Reading an arginine-centred epitope on a CbtA toxin

The most distinctive residue at this site is an arginine close to the start of the target chain, a positive charge among small, polar and greasy neighbours. The target is a CbtA family protein from Serratia fonticola, the toxin half of a toxin–antitoxin pair, and the sequence shown may be only one domain of it. The binder is an antibody Fv with one heavy and one light variable domain. The structures and the changes in binding described here are all computed, not measured, and whether any of these designs really binds is unknown.

Target: METSRITHYQRLASVLLLQHYGLSLNDTDLADETVVAGLLANGTTVQEAINPLVEKFHCKRIGASADRPSPYLTEQDVLLAAAVLDSQEQ

Starting binder: VH: EVQLQESGPGLVKPSQSLSLTCTVTGYSITSDGEWNWLRQLPGNKLEWMGYINSKGSTLYNPSLKRRISITRDTSKNQFFLQLNSVTTEDTATYYCARSVSDKGDALDYWGQGTSVTVSS VL: DIQMTQTTSSLSASLGDRVTISCRASQDVYKFLNWYQQKPDGTVKLLIYYADKLESGVPSRFSGSGSGTDYSLTISNLDQDDIATYFCQQSYFYPVTFGGGTKLEIK

Computed backbone of the complex, before any changes:
């Protein structure tokens, strides 16, 4: 299995975008490996890469409620998405 | 088998430049991989300095960015470290190493290391 | 930068023992966590990559585990050849960073 950091970053972003916003990786510049390489070089987490896009484009979060009105990704969202990827790497 | 070997002067005076060579055998530095420089400072402090990849692009540790240059000579299958304006804090053992994406970007082959002292 | 912490700087054990060396990352490194052996002469060898994958030619008495921020290296059936310093290293974010090392001595 390919285990590059760039591919992993993209898979994590893809899960988060689809699950929480109904977006694909290709709807964003995160599909571009050169962009992702730059983010990794700067130590930018997937959360830090996606949340500015959510703000700029006023993305609505799937499953928003009174208990969770924020449209932004949290650390727990990323943790759960990473666990999903870990279960798929068997 | 891939082998890496560091070479260069073991003593450099403060404010001068440190120049090291890594000679690679058994694998072309243009085929694949990242060709890294690392150093071990006193107290077991391993520090990644930067790389030059198979396409000739470089990436440097921000802590060294204005002082470091990594270059290569593909005809000799060598890559080079230049660290400018050295101080005694640059005294370390210097290593070159390869990293590859199919091993989680781990450093799978290392040179034996070369000791460099910065002293008056 | 991602800080890698090995709280045990030195460890003394007997031949045949099993030891576990811990490593903690300051944030999730998604199993991009590697283990290296540095012999007393300064030579360095990859042991484990991607948290739990054994590098070719490394004895199976070495194993790695962990995820998220917490990782460990286990050395079973300690041998005289295992006298070394062991480093963890994350390879996900640049700059790639190392733990402070754990020196293993055999009594």
């Amino acid at each position: 299995m390919e285990t590059s950091r760039i591919t992993h970053y993209q898979r994590l972003a893809s899960v988060l975008l689809l699950q929480h916003y109904g977006l694909s990786l290709n709807d964003t510049d995160l599909a571009d490996e050169t962009v992702v390489a730059g983010l990794l070089a700067n130590g930018t987490t997937v959360q830090e890469a996606i949340n500015p896009l959510v703000e700029k484009f006023h993305c609505k979060r799937i499953g928003a409620s009174a208990d969770r009105p924020s449209p932004y990704l949290t650390e727990q969202d990323v943790l759960l998405a990473a666990a999903v990827l870990d279960s798929q790497e068997q | 088998e891939v082998q890496l070997q560091e070479s260069g002067p073991g003593l450099v005076k403060p404010s001068q430049s440190l120049s090291l060579t890594c000679t690679v055998t058994g694998y072309s530095i243009t085929s694949d991989g990242e060709w890294n420089w690392l150093r071990q400072l006193p107290g077991n402090k391993l520090e990644w300095m930067g790389y030059i990849n198979s396409k000739g692009s470089t990436l440097y540790n921000p802590s060294l960015k204005r002082r470091i240059s990594i270059t290569r000579d593909t005809s000799k299958n060598q890559f080079f470290l230049q660290l400018n304006s050295v101080t005694t804090e640059d005294t370390a053992t210097y290593y070159c190493a390869r990293s590859v994406s199919d091993k989680g970007d781990a450093l799978d082959y290392w040179g034996q290391g070369t000791s460099v002292t910065v002293s008056s | 930068d991602i800080q890698m912490t090995q709280t045990t700087s030195s460890l003394s054990a007997s031949l045949g023992d099993r030891v576990t060396i811990s490593c903690r990352a300051s944030q999730d490194v998604y199993k991009f966590l590697n283990w290296y052996q540095q012999k007393p002469d300064g030579t360095v060898k990859l042991l484990i990559y991607y948290a739990d994958k054994l590098e070719s030619g490394v004895p199976s008495r070495f194993s790695g585990s962990g995820s998220g921020t917490d990782y460990s290296l286990t050395i079973s059936n300690l041998d005289q050849d295992d006298i070394a310093t062991y480093f963890c290293q994350q390879s996900y974010f640049y700059p790639v960073t190392f733990g402070g090392g754990t020196k293993l001595e055999i009594k």

Residues are numbered sequentially along each chain. The arginine is target R5. In the starting model, heavy D105 forms a salt bridge with it, while light Y30, F32 and Y92 lie over target H8 and its neighbours, and light F93 and Y94 reach target L40. Each design below edits the parent sequence, meaning the best design so far, and replaces it only if it scores higher.

What does light Y94L do, when Y94 hydrogen-bonds to target R5, rests against R5 and A41, and pairs backbone to backbone with L40? The design scores above the parent sequence and becomes the new parent. L94 keeps the L40 backbone pairing and the contacts with R5 and A41, but not the side-chain hydrogen bond. Perhaps a purely greasy side chain suits A41 better.

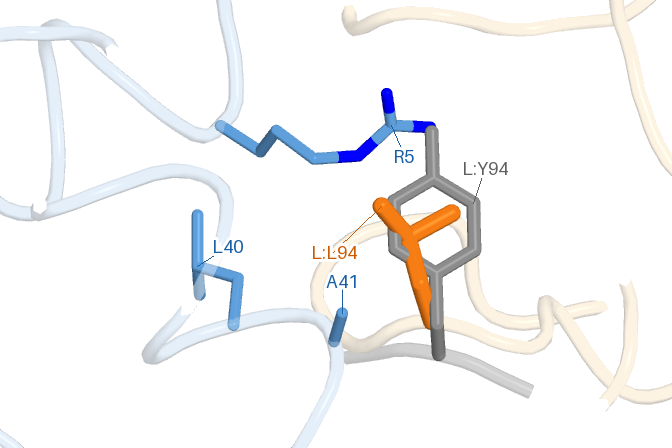
Light Y94L, with the old side chain in gray, the new one in orange and target residues R5, L40 and A41 in blue. Here and below, any dashes link polar atoms that lie close in one sampled model; only those that persist from model to model count as bonds in the text.

What if heavy S101Y, light Q27P and light F32L go in together? S101 touches target S4, Q27 only grazes T45, and F32 covers T3, S4, R5 and H8. The combination is predicted to be severely damaging, and the parent stays. The model gives no pose to trust, so contacts cannot explain the result or say which edit is at fault.

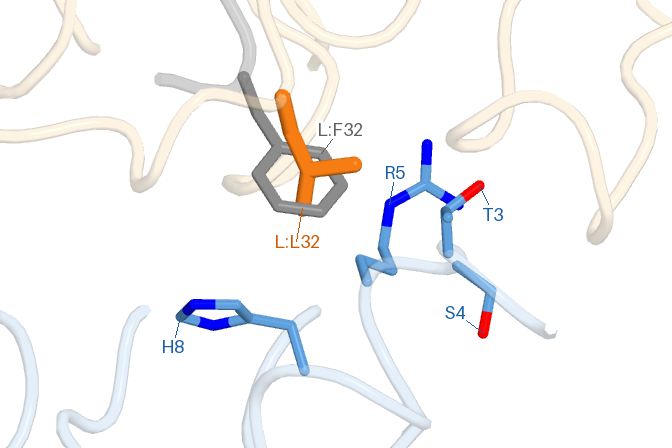
Light F32L, with target residues T3, S4, R5 and H8.

How does heavy E34V fare, when E34 forms a salt bridge with target R5? It scores far below the parent sequence, which is kept. V34 has no steady contact with the target, and heavy D105 loses its touch on S4. The likely reason is charge: valine cannot pair with an arginine.

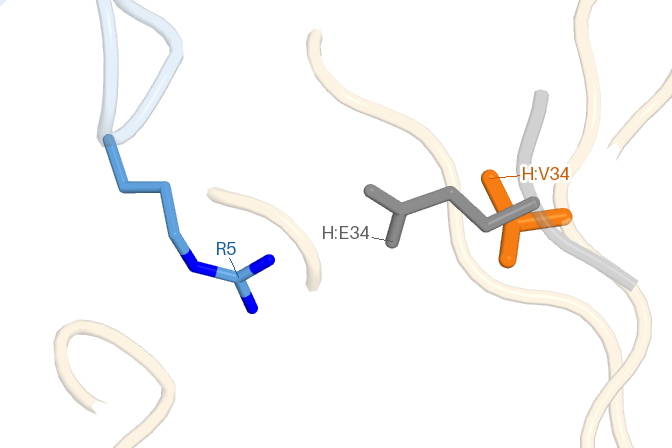
Heavy E34V, with target residue R5.

And light F32G on its own, at the ring that covers target T3, S4, R5 and H8? The edit is predicted to be very harmful, and the parent is unchanged. Again there is no reliable pose to read contacts from. Glycine has no side chain to replace the ring, which may be reason enough.

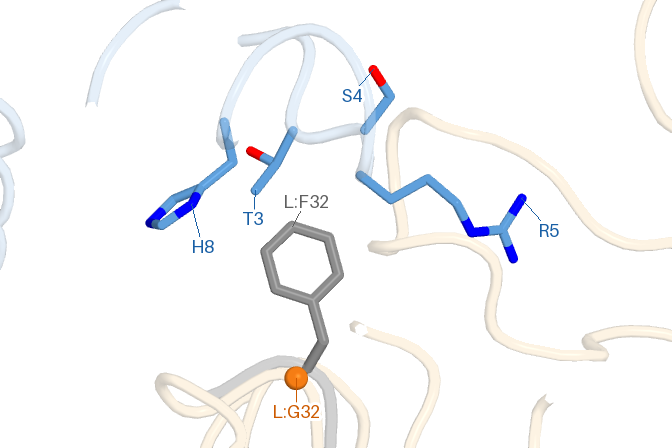
Light F32G laid onto the earlier design's pose, with target residues T3, S4, R5 and H8.

What does light Y30R change, where Y30 sits against target H8, L12 and A82? It is expected to reduce affinity, so the parent stays. R30 still reaches H8 and L12 but not A82, and the neighbouring light Y92 loses its hydrogen bonds to R5, H8 and Y9. Arginine is long but not aromatic, and the site may miss the ring.

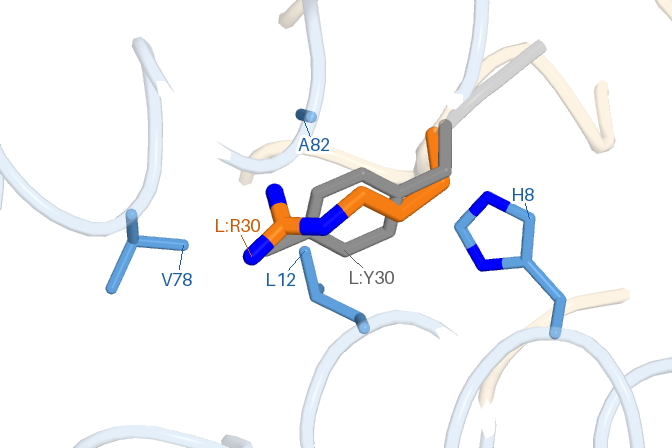
Light Y30R, with target residues H8, L12, V78 and A82.

Can light L94 become glutamine? In the parent, L94 rests on target R5 and A41 and pairs with L40 through the backbone. L94Q scores below the parent sequence and is dropped. Q94 keeps the backbone pairing and A41 but leaves R5; light F93 gains T45, while heavy D105 loses S4. A polar amide is probably a poorer neighbour for A41 than leucine.

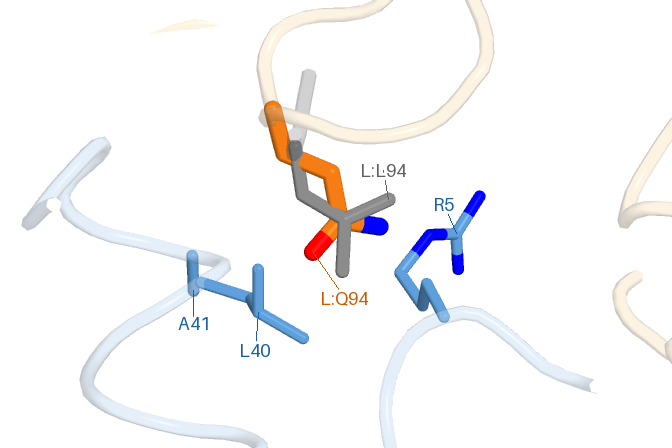
Light L94Q, with target residues R5, L40 and A41.

What about heavy S101Y + light Y92W + light V96Y? S101 touches target S4, and V96 grazes R5. Y92 covers R5, H8, Y9 and L40, with hydrogen bonds to H8 and to the backbones of R5 and Y9. The modelled interaction gets weaker, and the parent holds. The binder also settles elsewhere: Y101 meets P69, S70 and P71, W92 meets Y21, K60 and I62, and Y96 hydrogen-bonds to K60. With the pose moved, no single edit can be blamed.

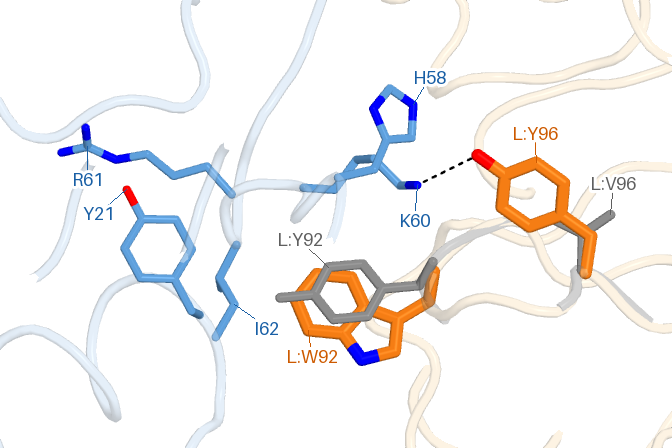
Light Y92W and V96Y, the old binder laid onto the new pose, with target residues Y21, H58, K60, R61 and I62.

Do light S91N + Y92L work as a pair? S91 gives a backbone hydrogen bond to target R5, and Y92 has the broad set of contacts just described. The pair scores far below the parent sequence, which stays. No dependable pose comes back, so the contacts are silent. Leucine does lack tyrosine's ring and hydroxyl, a plausible part of the loss.

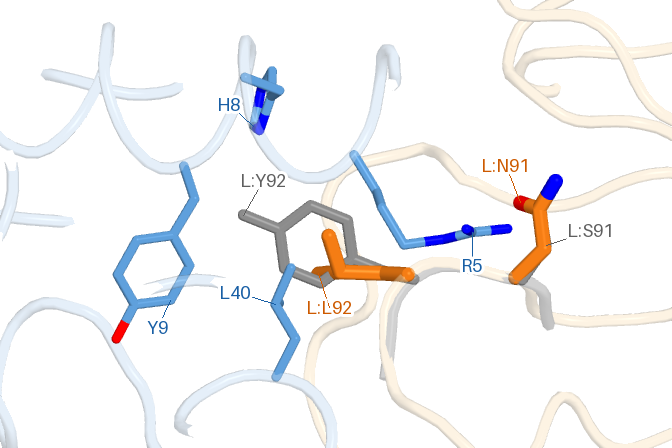
Light Y92L and S91N, with target residues R5, H8, Y9 and L40.

What follows from heavy D102S + heavy D105E + light Y30G? D102 only brushes target M1. D105 touches S4 and R5, forms a salt bridge with R5 and hydrogen-bonds to its backbone. Y30 holds H8, L12 and A82. The trio is predicted to be strongly damaging and is not carried forward. E105 keeps the hydrogen bond but not the salt bridge, G30 only grazes H8, and light Y92 loses its hydrogen bonds to H8 and Y9. Losing the ring at 30 and the salt bridge at 105 may both matter, but the edits cannot be separated.

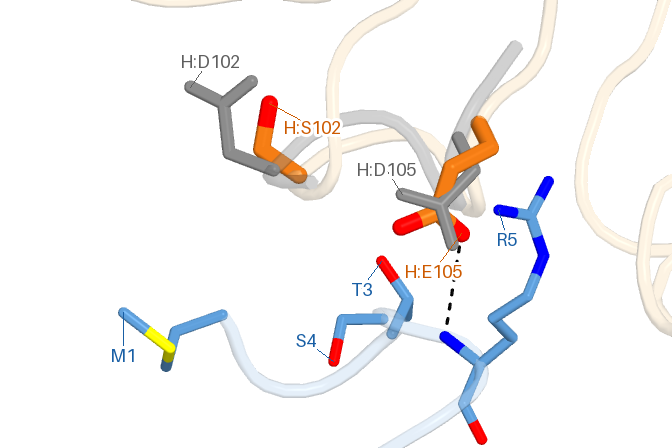
Heavy D105E and D102S, with target residues M1, T3, S4 and R5.

Might heavy S101R + light Y30T do otherwise, with S101 on target S4 and Y30 on H8, L12 and A82? This design is expected to lose a great deal of affinity, and the parent remains. R101 does gain salt bridges with E2 and E33 and backbone pairing with T3 and S4. T30, however, barely meets H8, and light Y92 loses its hydrogen bonds to R5, H8 and Y9. Threonine is probably too small to stand in for tyrosine, though R101 may share the blame.

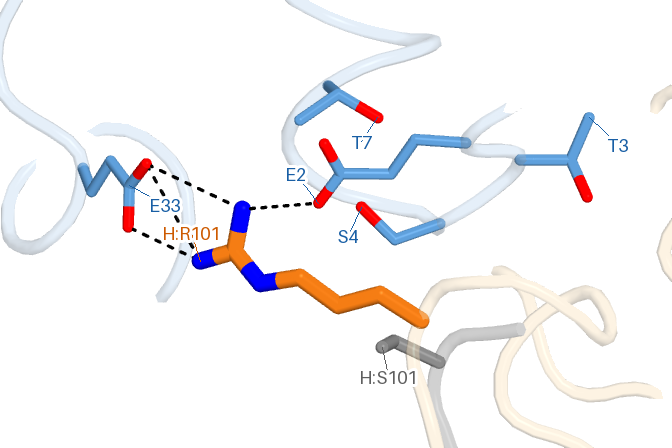
Heavy S101R, with target residues E2, T3, S4, T7 and E33.

What if the edits are heavy D102F + light Y30I + light Y50L? D102 brushes target M1, Y30 covers H8, L12 and A82, and Y50 lightly touches H8 and E89. The modelled interaction gets much weaker, and nothing is kept. F102 grazes E2 and T3, I30 keeps only H8, and L50 has no steady contact. Heavy S101 gains backbone pairing with S4, yet light Y92 loses its hydrogen bonds to H8 and Y9. Isoleucine is greasy but has no ring, which may count against it at 30.

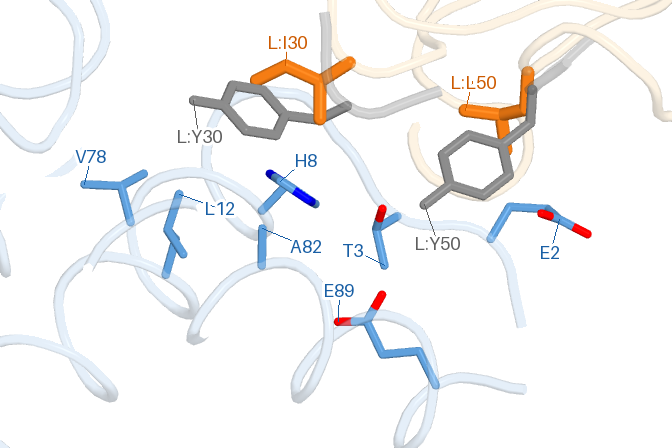
Light Y30I and Y50L, with target residues E2, T3, H8, L12, V78, A82 and E89.

How much rests on heavy D105, with its salt bridge to target R5? D105G tests it alone, and it scores far below the parent sequence, which is retained. G105 has no steady contact, heavy E34 loses its own salt bridge with R5, and heavy S101 lets go of S4. Removing a negative charge beside an arginine is the likely cause.

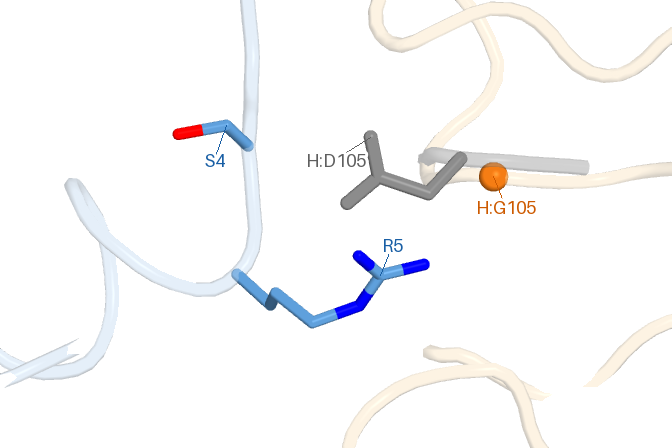
Heavy D105G, with target residues S4 and R5.

What do heavy S101T + light Y50F bring, where S101 touches target S4 and Y50 grazes H8 and E89? The pair is predicted to be harmful, and the parent stands. Yet T101 reaches E2 as well as S4, and F50 now rests on T3. These contacts do not explain the drop.

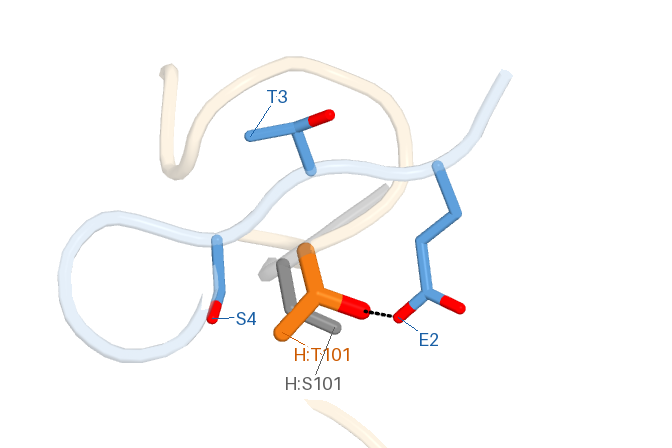
Heavy S101T, with target residues E2, T3 and S4.

And heavy S101G + light Y92M, with S101 on target S4 and Y92 spread over R5, H8, Y9 and L40? Affinity is expected to fall sharply, so the parent is kept. G101 gains backbone hydrogen bonds to T3 and S4. M92 still touches R5, H8 and Y9 but loses L40 and every hydrogen bond, and light Y30 leaves A82. Methionine has no hydroxyl with which to replace tyrosine's polar contacts, a likely contributor.

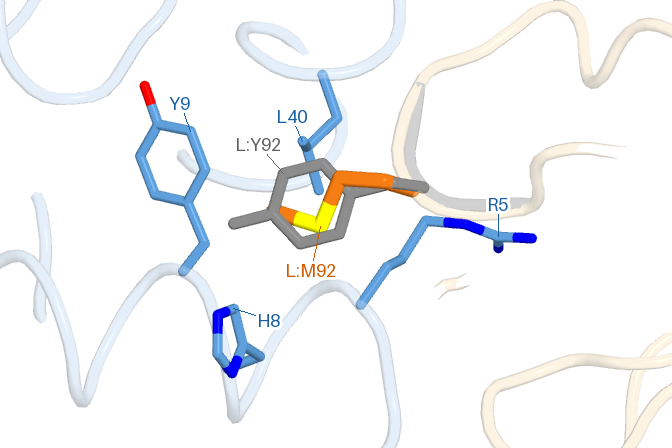
Light Y92M, with target residues R5, H8, Y9 and L40.

What happens with heavy G104E + light F93Y, where G104 pairs with target T3 through the backbone and F93 rests on L40 and G43? The design is predicted to be advantageous, and both edits join the parent. E104 hydrogen-bonds to S4, and Y93 keeps L40 and G43. Heavy S101 trades its packing on S4 for T3 and a backbone hydrogen bond to S4, and heavy D105 gains T3, while light F32 loses T3. A polar glutamate beside a serine is a reasonable match, but the two edits are not tested apart.

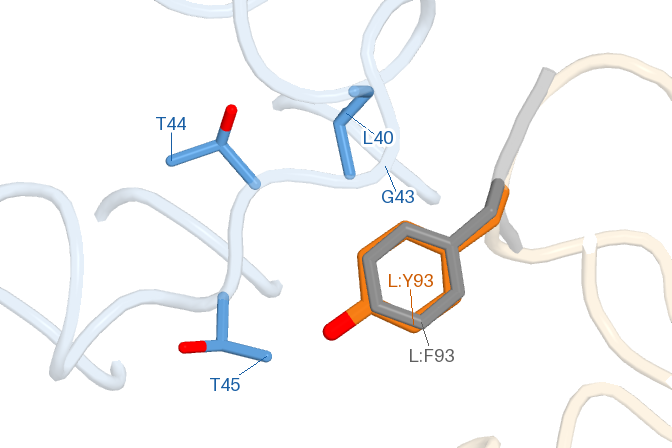
Light F93Y, with target residues L40, G43, T44 and T45.

What of heavy V100T + heavy S101Y + light V96L? V100 has no steady contact, S101 now touches target T3 and hydrogen-bonds to S4 through its backbone, and V96 only grazes R5. The modelled interaction gets stronger, and all three edits are carried forward. Y101 reaches M1, T3, S4 and T7, with a hydrogen bond to T7; T100 and L96 contact no more than before. Light Y92 and L94 each give up a contact with R5. Tyrosine's size and hydroxyl probably help, though the credit stays shared.

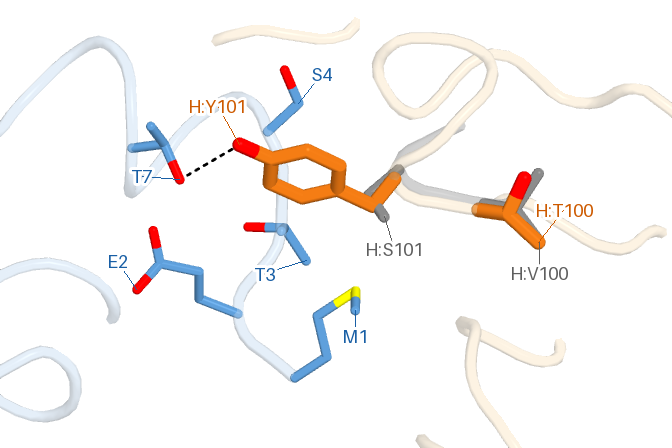
Heavy S101Y and V100T, with target residues M1, E2, T3, S4 and T7.

Does heavy Y101W, replacing the tyrosine that touches target M1, T3, S4 and T7, change the picture? It scores below the parent sequence, so Y101 stays. W101 keeps only T3 and S4, without the hydrogen bond to T7. Tryptophan is aromatic too, but its larger ring system may fit less well here.

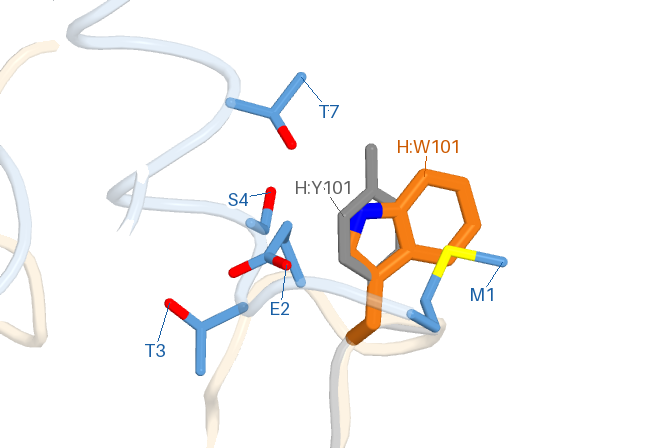
Heavy Y101W, with target residues M1, E2, T3, S4 and T7.

The best design overall is therefore the parent of that last edit. It carries heavy V100T, S101Y and G104E with light F93Y, Y94L and V96L, and is predicted to bind far better than the starting binder.

Final binder: VH: EVQLQESGPGLVKPSQSLSLTCTVTGYSITSDGEWNWLRQLPGNKLEWMGYINSKGSTLYNPSLKRRISITRDTSKNQFFLQLNSVTTEDTATYYCARSTYDKEDALDYWGQGTSVTVSS VL: DIQMTQTTSSLSASLGDRVTISCRASQDVYKFLNWYQQKPDGTVKLLIYYADKLESGVPSRFSGSGSGTDYSLTISNLDQDDIATYFCQQSYYLPLTFGGGTKLEIK

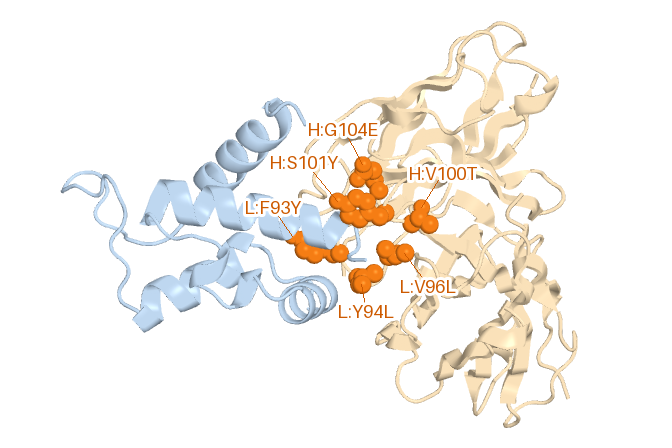
The whole final complex, target in pale blue and binder in pale orange, with the side chains that differ from the start as orange spheres.

What, then, does this target want from a binder? Above all, the predictions favor negative charge around target R5: heavy E34 and D105 both form salt bridges with it, and losing either side chain alone is very costly. Glutamate at 105 did poorly too, but only alongside other edits. Next come aromatic side chains over H8 and its neighbours. Light F32 does not tolerate glycine, and light Y30 is worse as arginine and fares badly as glycine, threonine or isoleucine in mixed designs. Light Y92 seems to need both ring and hydroxyl, although its replacements were never tried alone. At light 94, beside A41, leucine is preferred to both tyrosine and glutamine. At heavy 101, tyrosine is favored over tryptophan in the final setting, but it also appeared in two failed combinations, so its value may depend on its surroundings. Heavy E104 and light Y93 arrived together and are best kept together. The things to avoid are removing acids near R5, shrinking the rings over H8, placing a polar amide against A41, and assuming that new contacts at one position will pay for those lost at another.